The target is PhnG, a subunit of alphaproteobacterial alpha-D-ribose 1-methylphosphonate 5-triphosphate synthase: MALSGNGLDQTPDGNVATDIARRQRLLSVLARAPSKDLVSRWKQTGLDPSVELLRGPESGLVALQGRAGGTGQPFHVGEVSATRVTVRIGSGQVGHAMISGRDARKAQLVAVIDALAQDPGHAELVEREIVAPLEQLERAADARIRQETAATRVNFFTMVRGED

We start from this 76-residue minibinder: SLDAEGMSLADVAEEVIREVLGIEDEEDVERDGARLFMGLQALAPDEEGEVPPVNFIDADGEPVEIRIRSLFASSN

The site spans a target helix carrying Q24 to R32 and strands carrying E58 to R67, F75 to R84 and H96 to S100. All structures and outcomes here are computed predictions; none is measured.

Each design mutates the working design, our best binder so far, and is compared with it. Mutations are kept only where stated. Residues belong to the binder unless marked as the target's.

Q: D11 and E65 form salt bridges with target R32 and R67, F72 lies against target V62, A82 and M98, and E19 has no steady partner. Do D11→G, E19→R, E65→M and F72→I help or hurt?

A: They hurt predicted binding badly, leaving no reliable pose. Lost charge pairs and lost ring packing could both contribute.

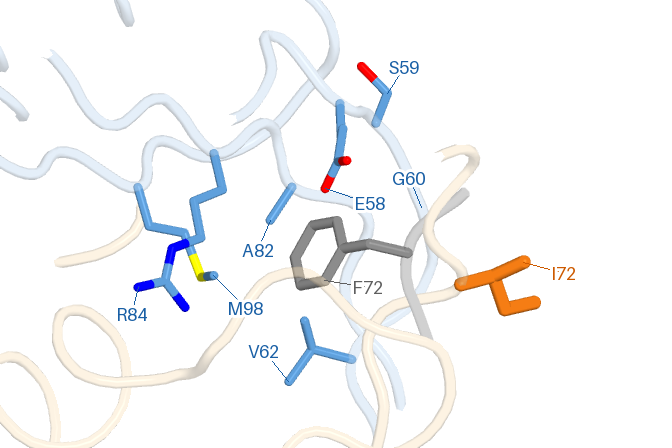
F72→I, old side chain gray and new orange, with target V62, A82 and M98 in blue. Here and below, any dashes link polar atoms that lie close in one sampled model; the description keeps to bonds found in a majority of the models.

Q: S8 rests against target A31 and R32, S1 grazes target E79, and E26 makes no lasting contact. How do S1→I, S8→W and E26→Q rate: helpful, harmful or neutral?

A: Very harmful in the prediction. The binder's placement becomes uncertain, perhaps because tryptophan crowds the target helix.

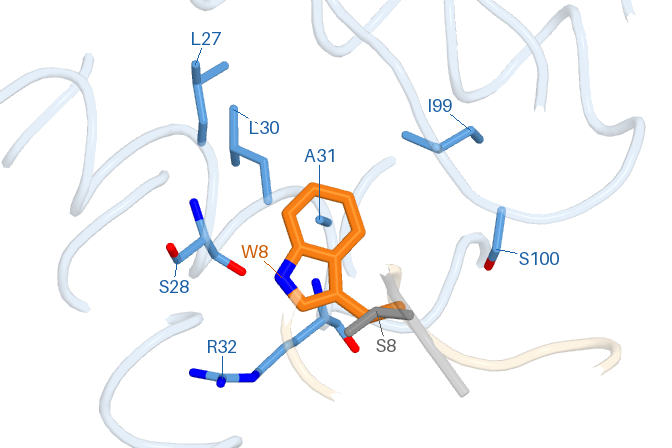
S8→W, overlaid on the earlier pose, with target A31 and R32.

Q: F37, on helix 2, covers target L27, S28 and A31. What does F37→L do to binding?

A: It greatly weakens predicted binding. Leucine reaches only target S28, suggesting that this surface needs the broader ring.

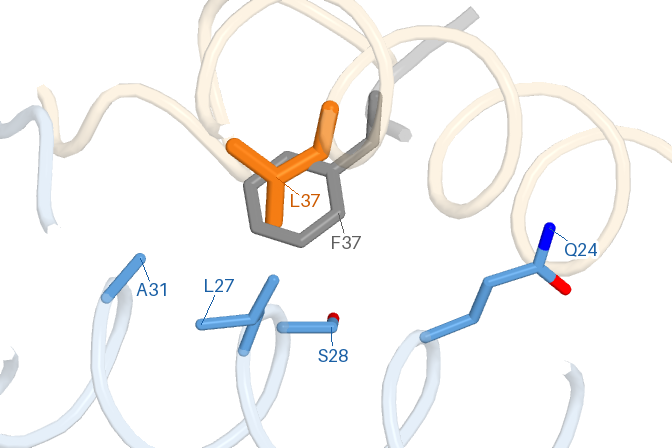
F37→L with target L27, S28 and A31.

Q: Loop residue A73 brushes target E58 and S59. Does A73→P cost us anything?

A: No, it gains predicted binding and joins the working design. Proline touches just as lightly, but the S74 backbone now hydrogen-bonds to target E58. A stiffer loop may hold it in position.

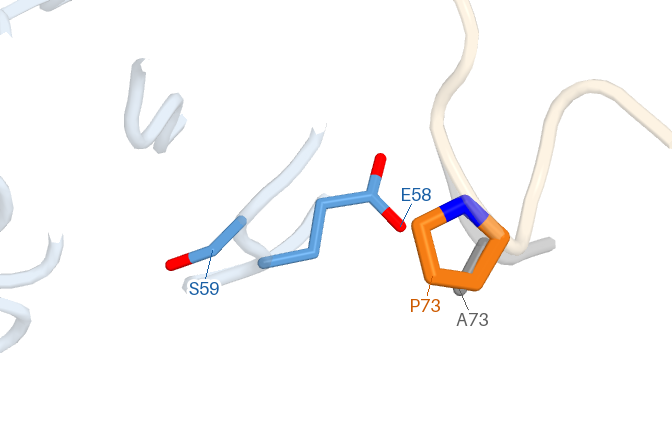
A73→P with target E58 and S59.

Q: S1 meets target E79, the M7 backbone bonds to target S100, and F37 and F72 cover their patches. Do S1→N, M7→P, F37→L and F72→L help or hurt?

A: They hurt modelled binding severely. The binder shifts: N1 loses contact, P7 keeps the bond, L37 misses target A31, and L72 pairs with the backbone of target L61. Losing both rings is a plausible cause.

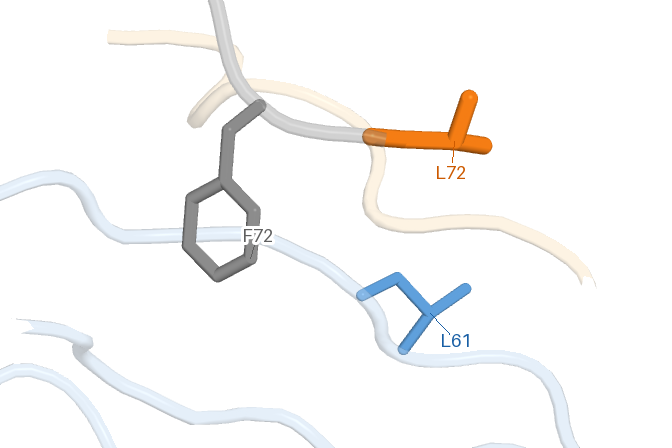
F72→L with target L61, the old binder overlaid on the new pose.

Q: L9, on helix 1, nestles among target V80 and M98 to S100. S74 bonds to target E58 and R84, A44 skims target R55 and R84, and D3 is unengaged. How do you rate D3→Q, L9→V, A44→Q and S74→H?

A: Very harmful, as computed. V9 keeps the same neighbours, but H74 loses the hydrogen bonds, and S8 and A10 slide off target R32. Either loss may matter.

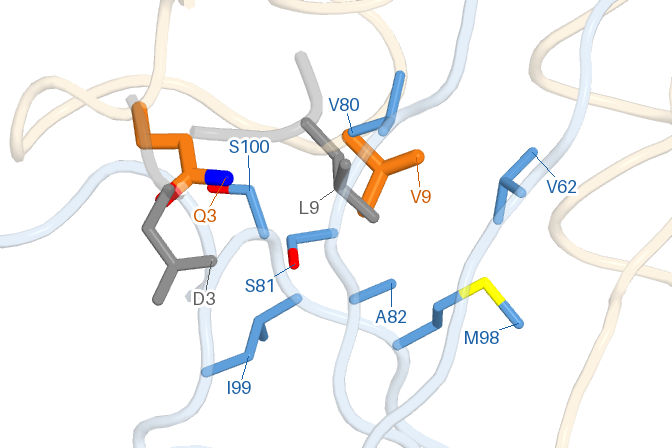
L9→V and D3→Q with target V80, M98 and I99.

Q: E14 pairs with target R32, L71 bonds to the backbone of target L61, and F72 and P73 sit by target E58. What do E14→M, L71→F, F72→A and P73→A do to binding?

A: They sharply weaken predicted binding. The salt bridge goes, F71 takes much of the old F72 patch, and A72 inherits the backbone bond. The strand seems to slip by one residue to put a ring there.

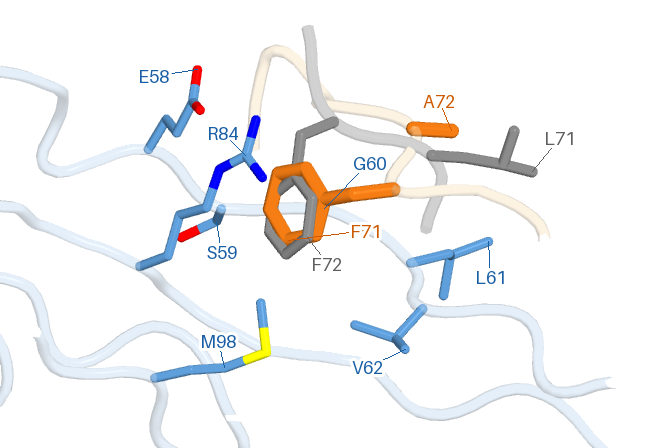
F72→A and L71→F with target L61, V62 and R84.

Q: On strand 2, P63 bonds to target G69, V64 grazes target R67 and A68, and I66 leans on target L64. Loop residue E48 is unengaged. Do E48→N, P63→D, V64→M and I66→M cost us anything?

A: Yes, much predicted binding is lost, and no dependable pose emerges. The strand mutations may disturb backbone pairing with the target.

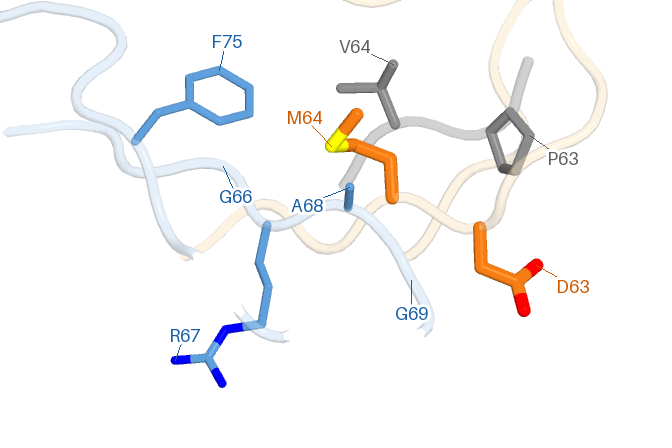
V64→M and P63→D with target R67, A68 and G69.

Q: S8 sits just before helix 1, against target A31 and R32. Does S8→H alone help or hurt?

A: It hurts predicted binding greatly, although histidine bonds to the backbone of target A31 and still touches target R32. The contacts don't explain this; size may be the problem.

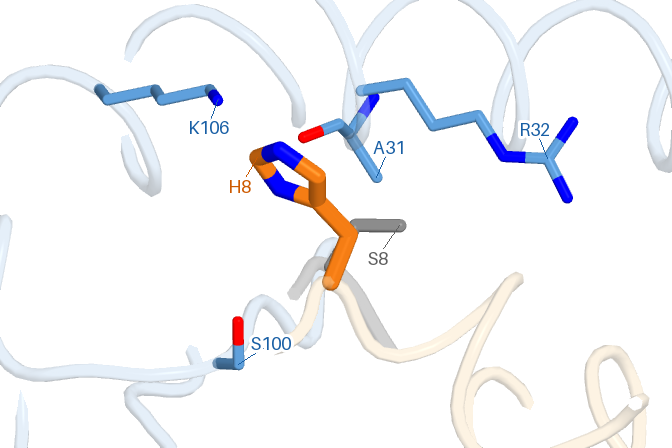
S8→H with target A31 and R32.

Q: Binder R67 bonds to target Q65, near the like-charged target R67. V20 touches target F75 and V77, P73 adjoins target E58, and E5 is unengaged. Are E5→L, V20→F, R67→E and P73→S helpful, harmful or neutral?

A: Very harmful, as modelled. E67 gains a salt bridge to target R67 and F20 keeps the same partners, but the binder moves and loses contacts with target R32. Added bulk or a looser loop may outweigh the charge pair.

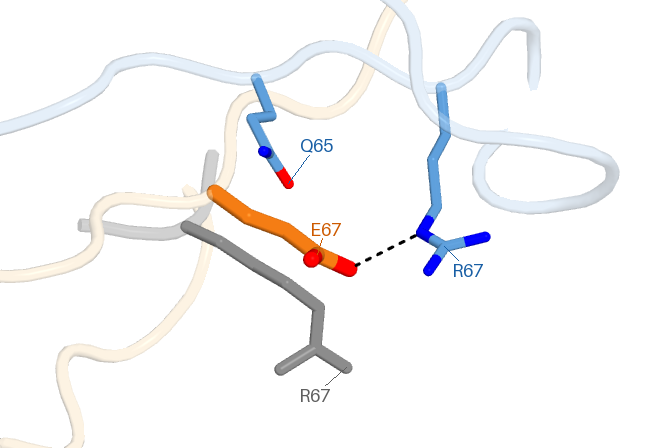
Binder R67→E with target Q65 and R67.

Q: S8 touches target A31 and R32, I66 touches target L64, and E19 has no steady partner. What do S8→W, E19→W and I66→N do to binding?

A: They weaken it drastically in the prediction, with no trustworthy pose. Bulk at 8 and a polar group against the target's leucine are both suspects.

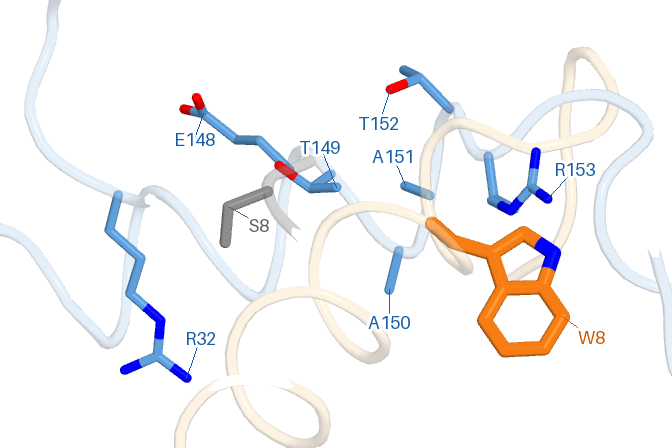
S8→W, overlaid on the earlier pose, with target R32 and E148 to R153.

Q: The terminal S1 rests on target E79. Does S1→N cost us anything?

A: No cost; predicted binding holds about level, and the working design stays. Asparagine finds no steady partner, so that contact appears dispensable.

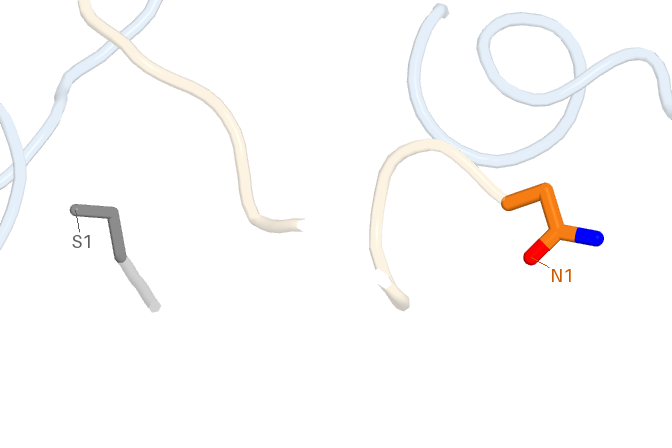
S1→N, the old binder overlaid on the new pose.

Q: S8 and A10 both touch target R32, F72 covers its patch, and E30 is unengaged. Do S8→H, A10→Y, E30→Q and F72→D help or hurt?

A: They hurt computed binding badly, leaving the pose unresolved. S8→H is damaging alone, and aspartate probably suits a partly greasy patch beside target E58 poorly.

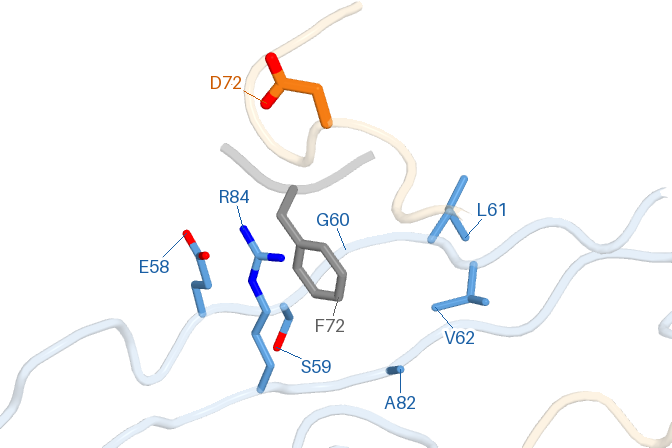
F72→D, overlaid on the earlier pose, with target E58, V62 and R84.

Q: M38, on helix 2, touches target Q24 and L27, loop residue P45 brushes target R55, and D3 is unengaged. How do D3→P, M38→L and P45→L rate?

A: They help predicted binding and enter the working design. L38 keeps only target Q24, while L45 meets target H96. The L43 and D46 backbones bond to target R84, and E47 pairs with target R55. Closer seating of this loop may explain the gain, though no mutation is isolated.

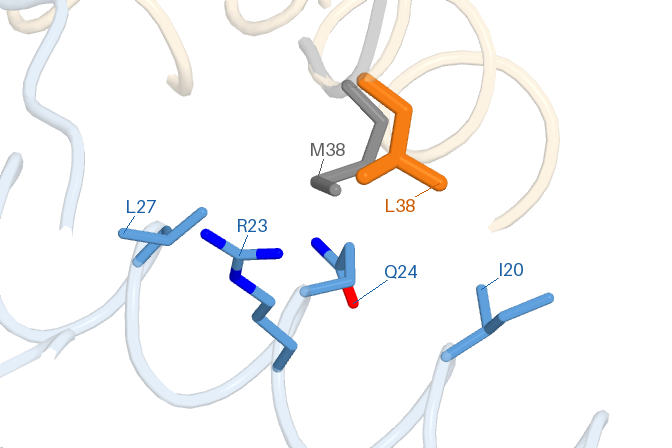
M38→L with target Q24 and L27.

Q: S8 meets target A31 and R32, S75 grazes target R84, and E5 and E15 lack steady partners. What do E5→L, S8→A, E15→K and S75→F do to binding?

A: They greatly weaken modelled binding. A8 loses target A31, F75 adds little contact, and S74 loses its backbone bond to target E58. Smallness alone may not suffice at 8, though the other mutations confound this.

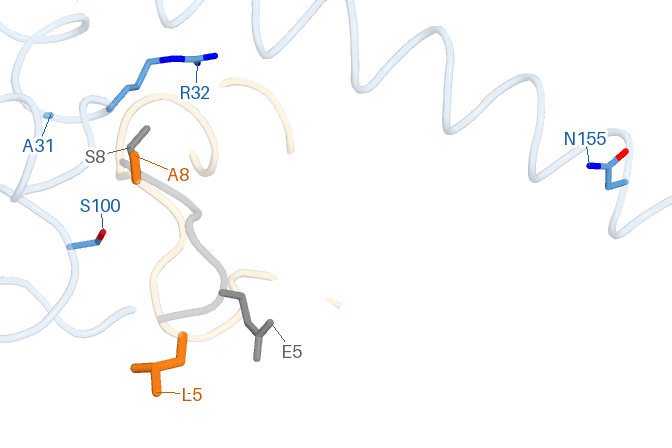
S8→A and E5→L with target A31, R32 and S100.

Q: F37 covers the target helix, F72 covers the target strands, and L71 bonds to target L61. Do F37→D, L71→Y and F72→P cost us anything?

A: Yes, predicted binding falls steeply. In a shifted pose, Y71 adds packing against target L61 and A63, but D37 only grazes target S28 and P72 disengages. Tyrosine apparently cannot make up for the lost rings.

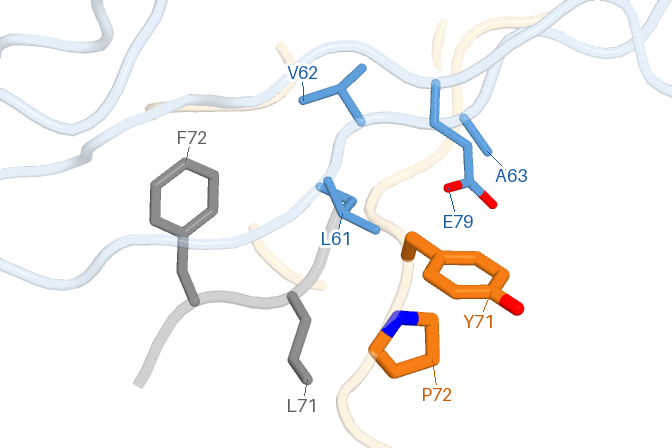
F72→P and L71→Y with target L61 and A63, the old binder overlaid on the new pose.

Q: L45 touches target H96, while helix residues R18 and E26 make no lasting target contact. Do R18→L, E26→R and L45→P help or hurt?

A: They hurt predicted binding severely, and no reliable pose remains. The contacts offer little explanation; the charge changes might unsettle the binder's own fold.

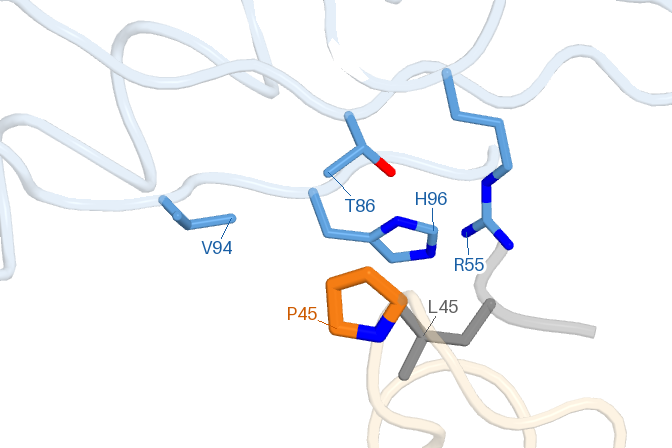
L45→P with target R55 and H96.

Q: Loop residue A4 is unengaged, L38 touches target Q24, L45 touches target H96, and the D46 backbone bonds to target R84. How do you rate A4→F, L38→M, L45→P and D46→A?

A: They help modelled binding and pass into the working design. F4 lies on target G78 and V80, M38 regains target L27, and the A46 backbone bonds to target R55 and R84. P45 still meets target H96, so proline is tolerable here. The new ring and loop contacts may share the credit.

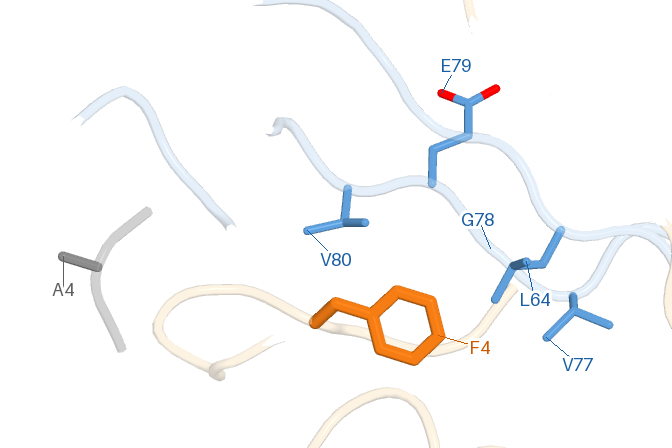
A4→F with target G78 and V80, the old binder overlaid on the new pose.

Q: S1 skims target H76 to G78, F37 and F72 fill their patches, and S74 bonds to target E58 and R84. What do S1→N, F37→L, F72→L and S74→E do to binding?

A: They strongly weaken predicted binding. N1 and E74 bond to target H76 and S59 respectively, but both leucines make sparse contact. Lost aromatic packing probably dominates.

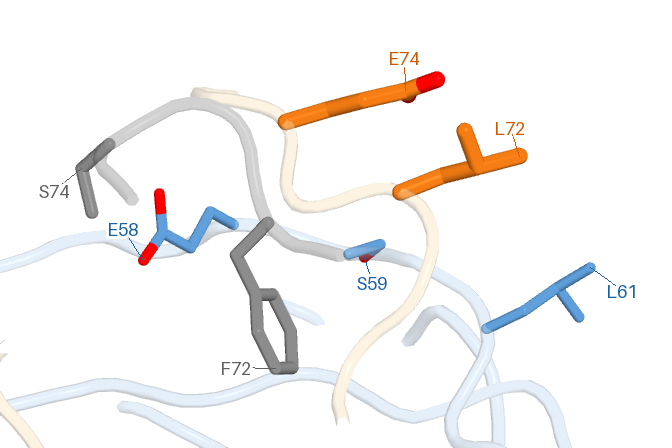
F72→L and S74→E with target E58, S59 and L61, the old binder overlaid on the new pose.

The best design, predicted to be far better than the start, carries D3→P, A4→F, D46→A and A73→P: SLPFEGMSLADVAEEVIREVLGIEDEEDVERDGARLFMGLQALAPAEEGEVPPVNFIDADGEPVEIRIRSLFPSSN

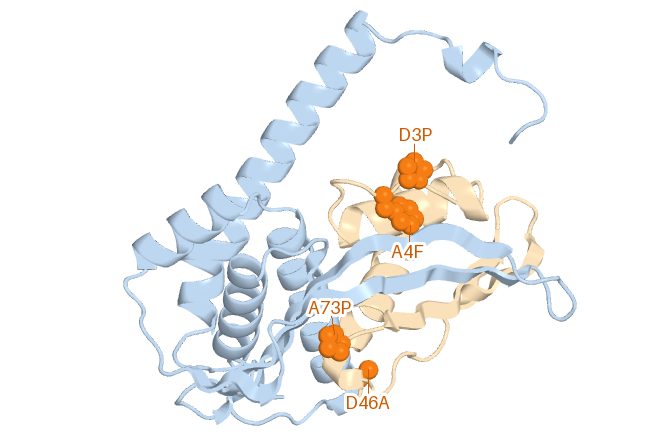
The final complex, target pale blue and binder pale orange, with side chains that differ from the start as orange spheres.

So what does this target want? The predictions favor phenylalanine at 37, across target L27, S28 and A31, and at 72, against target E58 to G60, A82, R84 and M98. Only 37 is tested alone, but every design replacing F72 fares far worse. They also favor serine at 8, beside target R32, which pairs with the acidic D11 and E14.

The best model pairs strand 2 with the target's backbone and sets nonpolar L9, V16, V20, I66 and I68 against the target's strands. Proline at 73 helps by itself, probably by positioning S74. F4 and the backbone bonds from residues 43 to 46 to target R55 and R84 accompany gains, though only in combination.

The predictions argue against shrinking the rings at 37 and 72, adding bulk at 8, disturbing the paired strand, or trading the overall fit for one new salt bridge or hydrogen bond.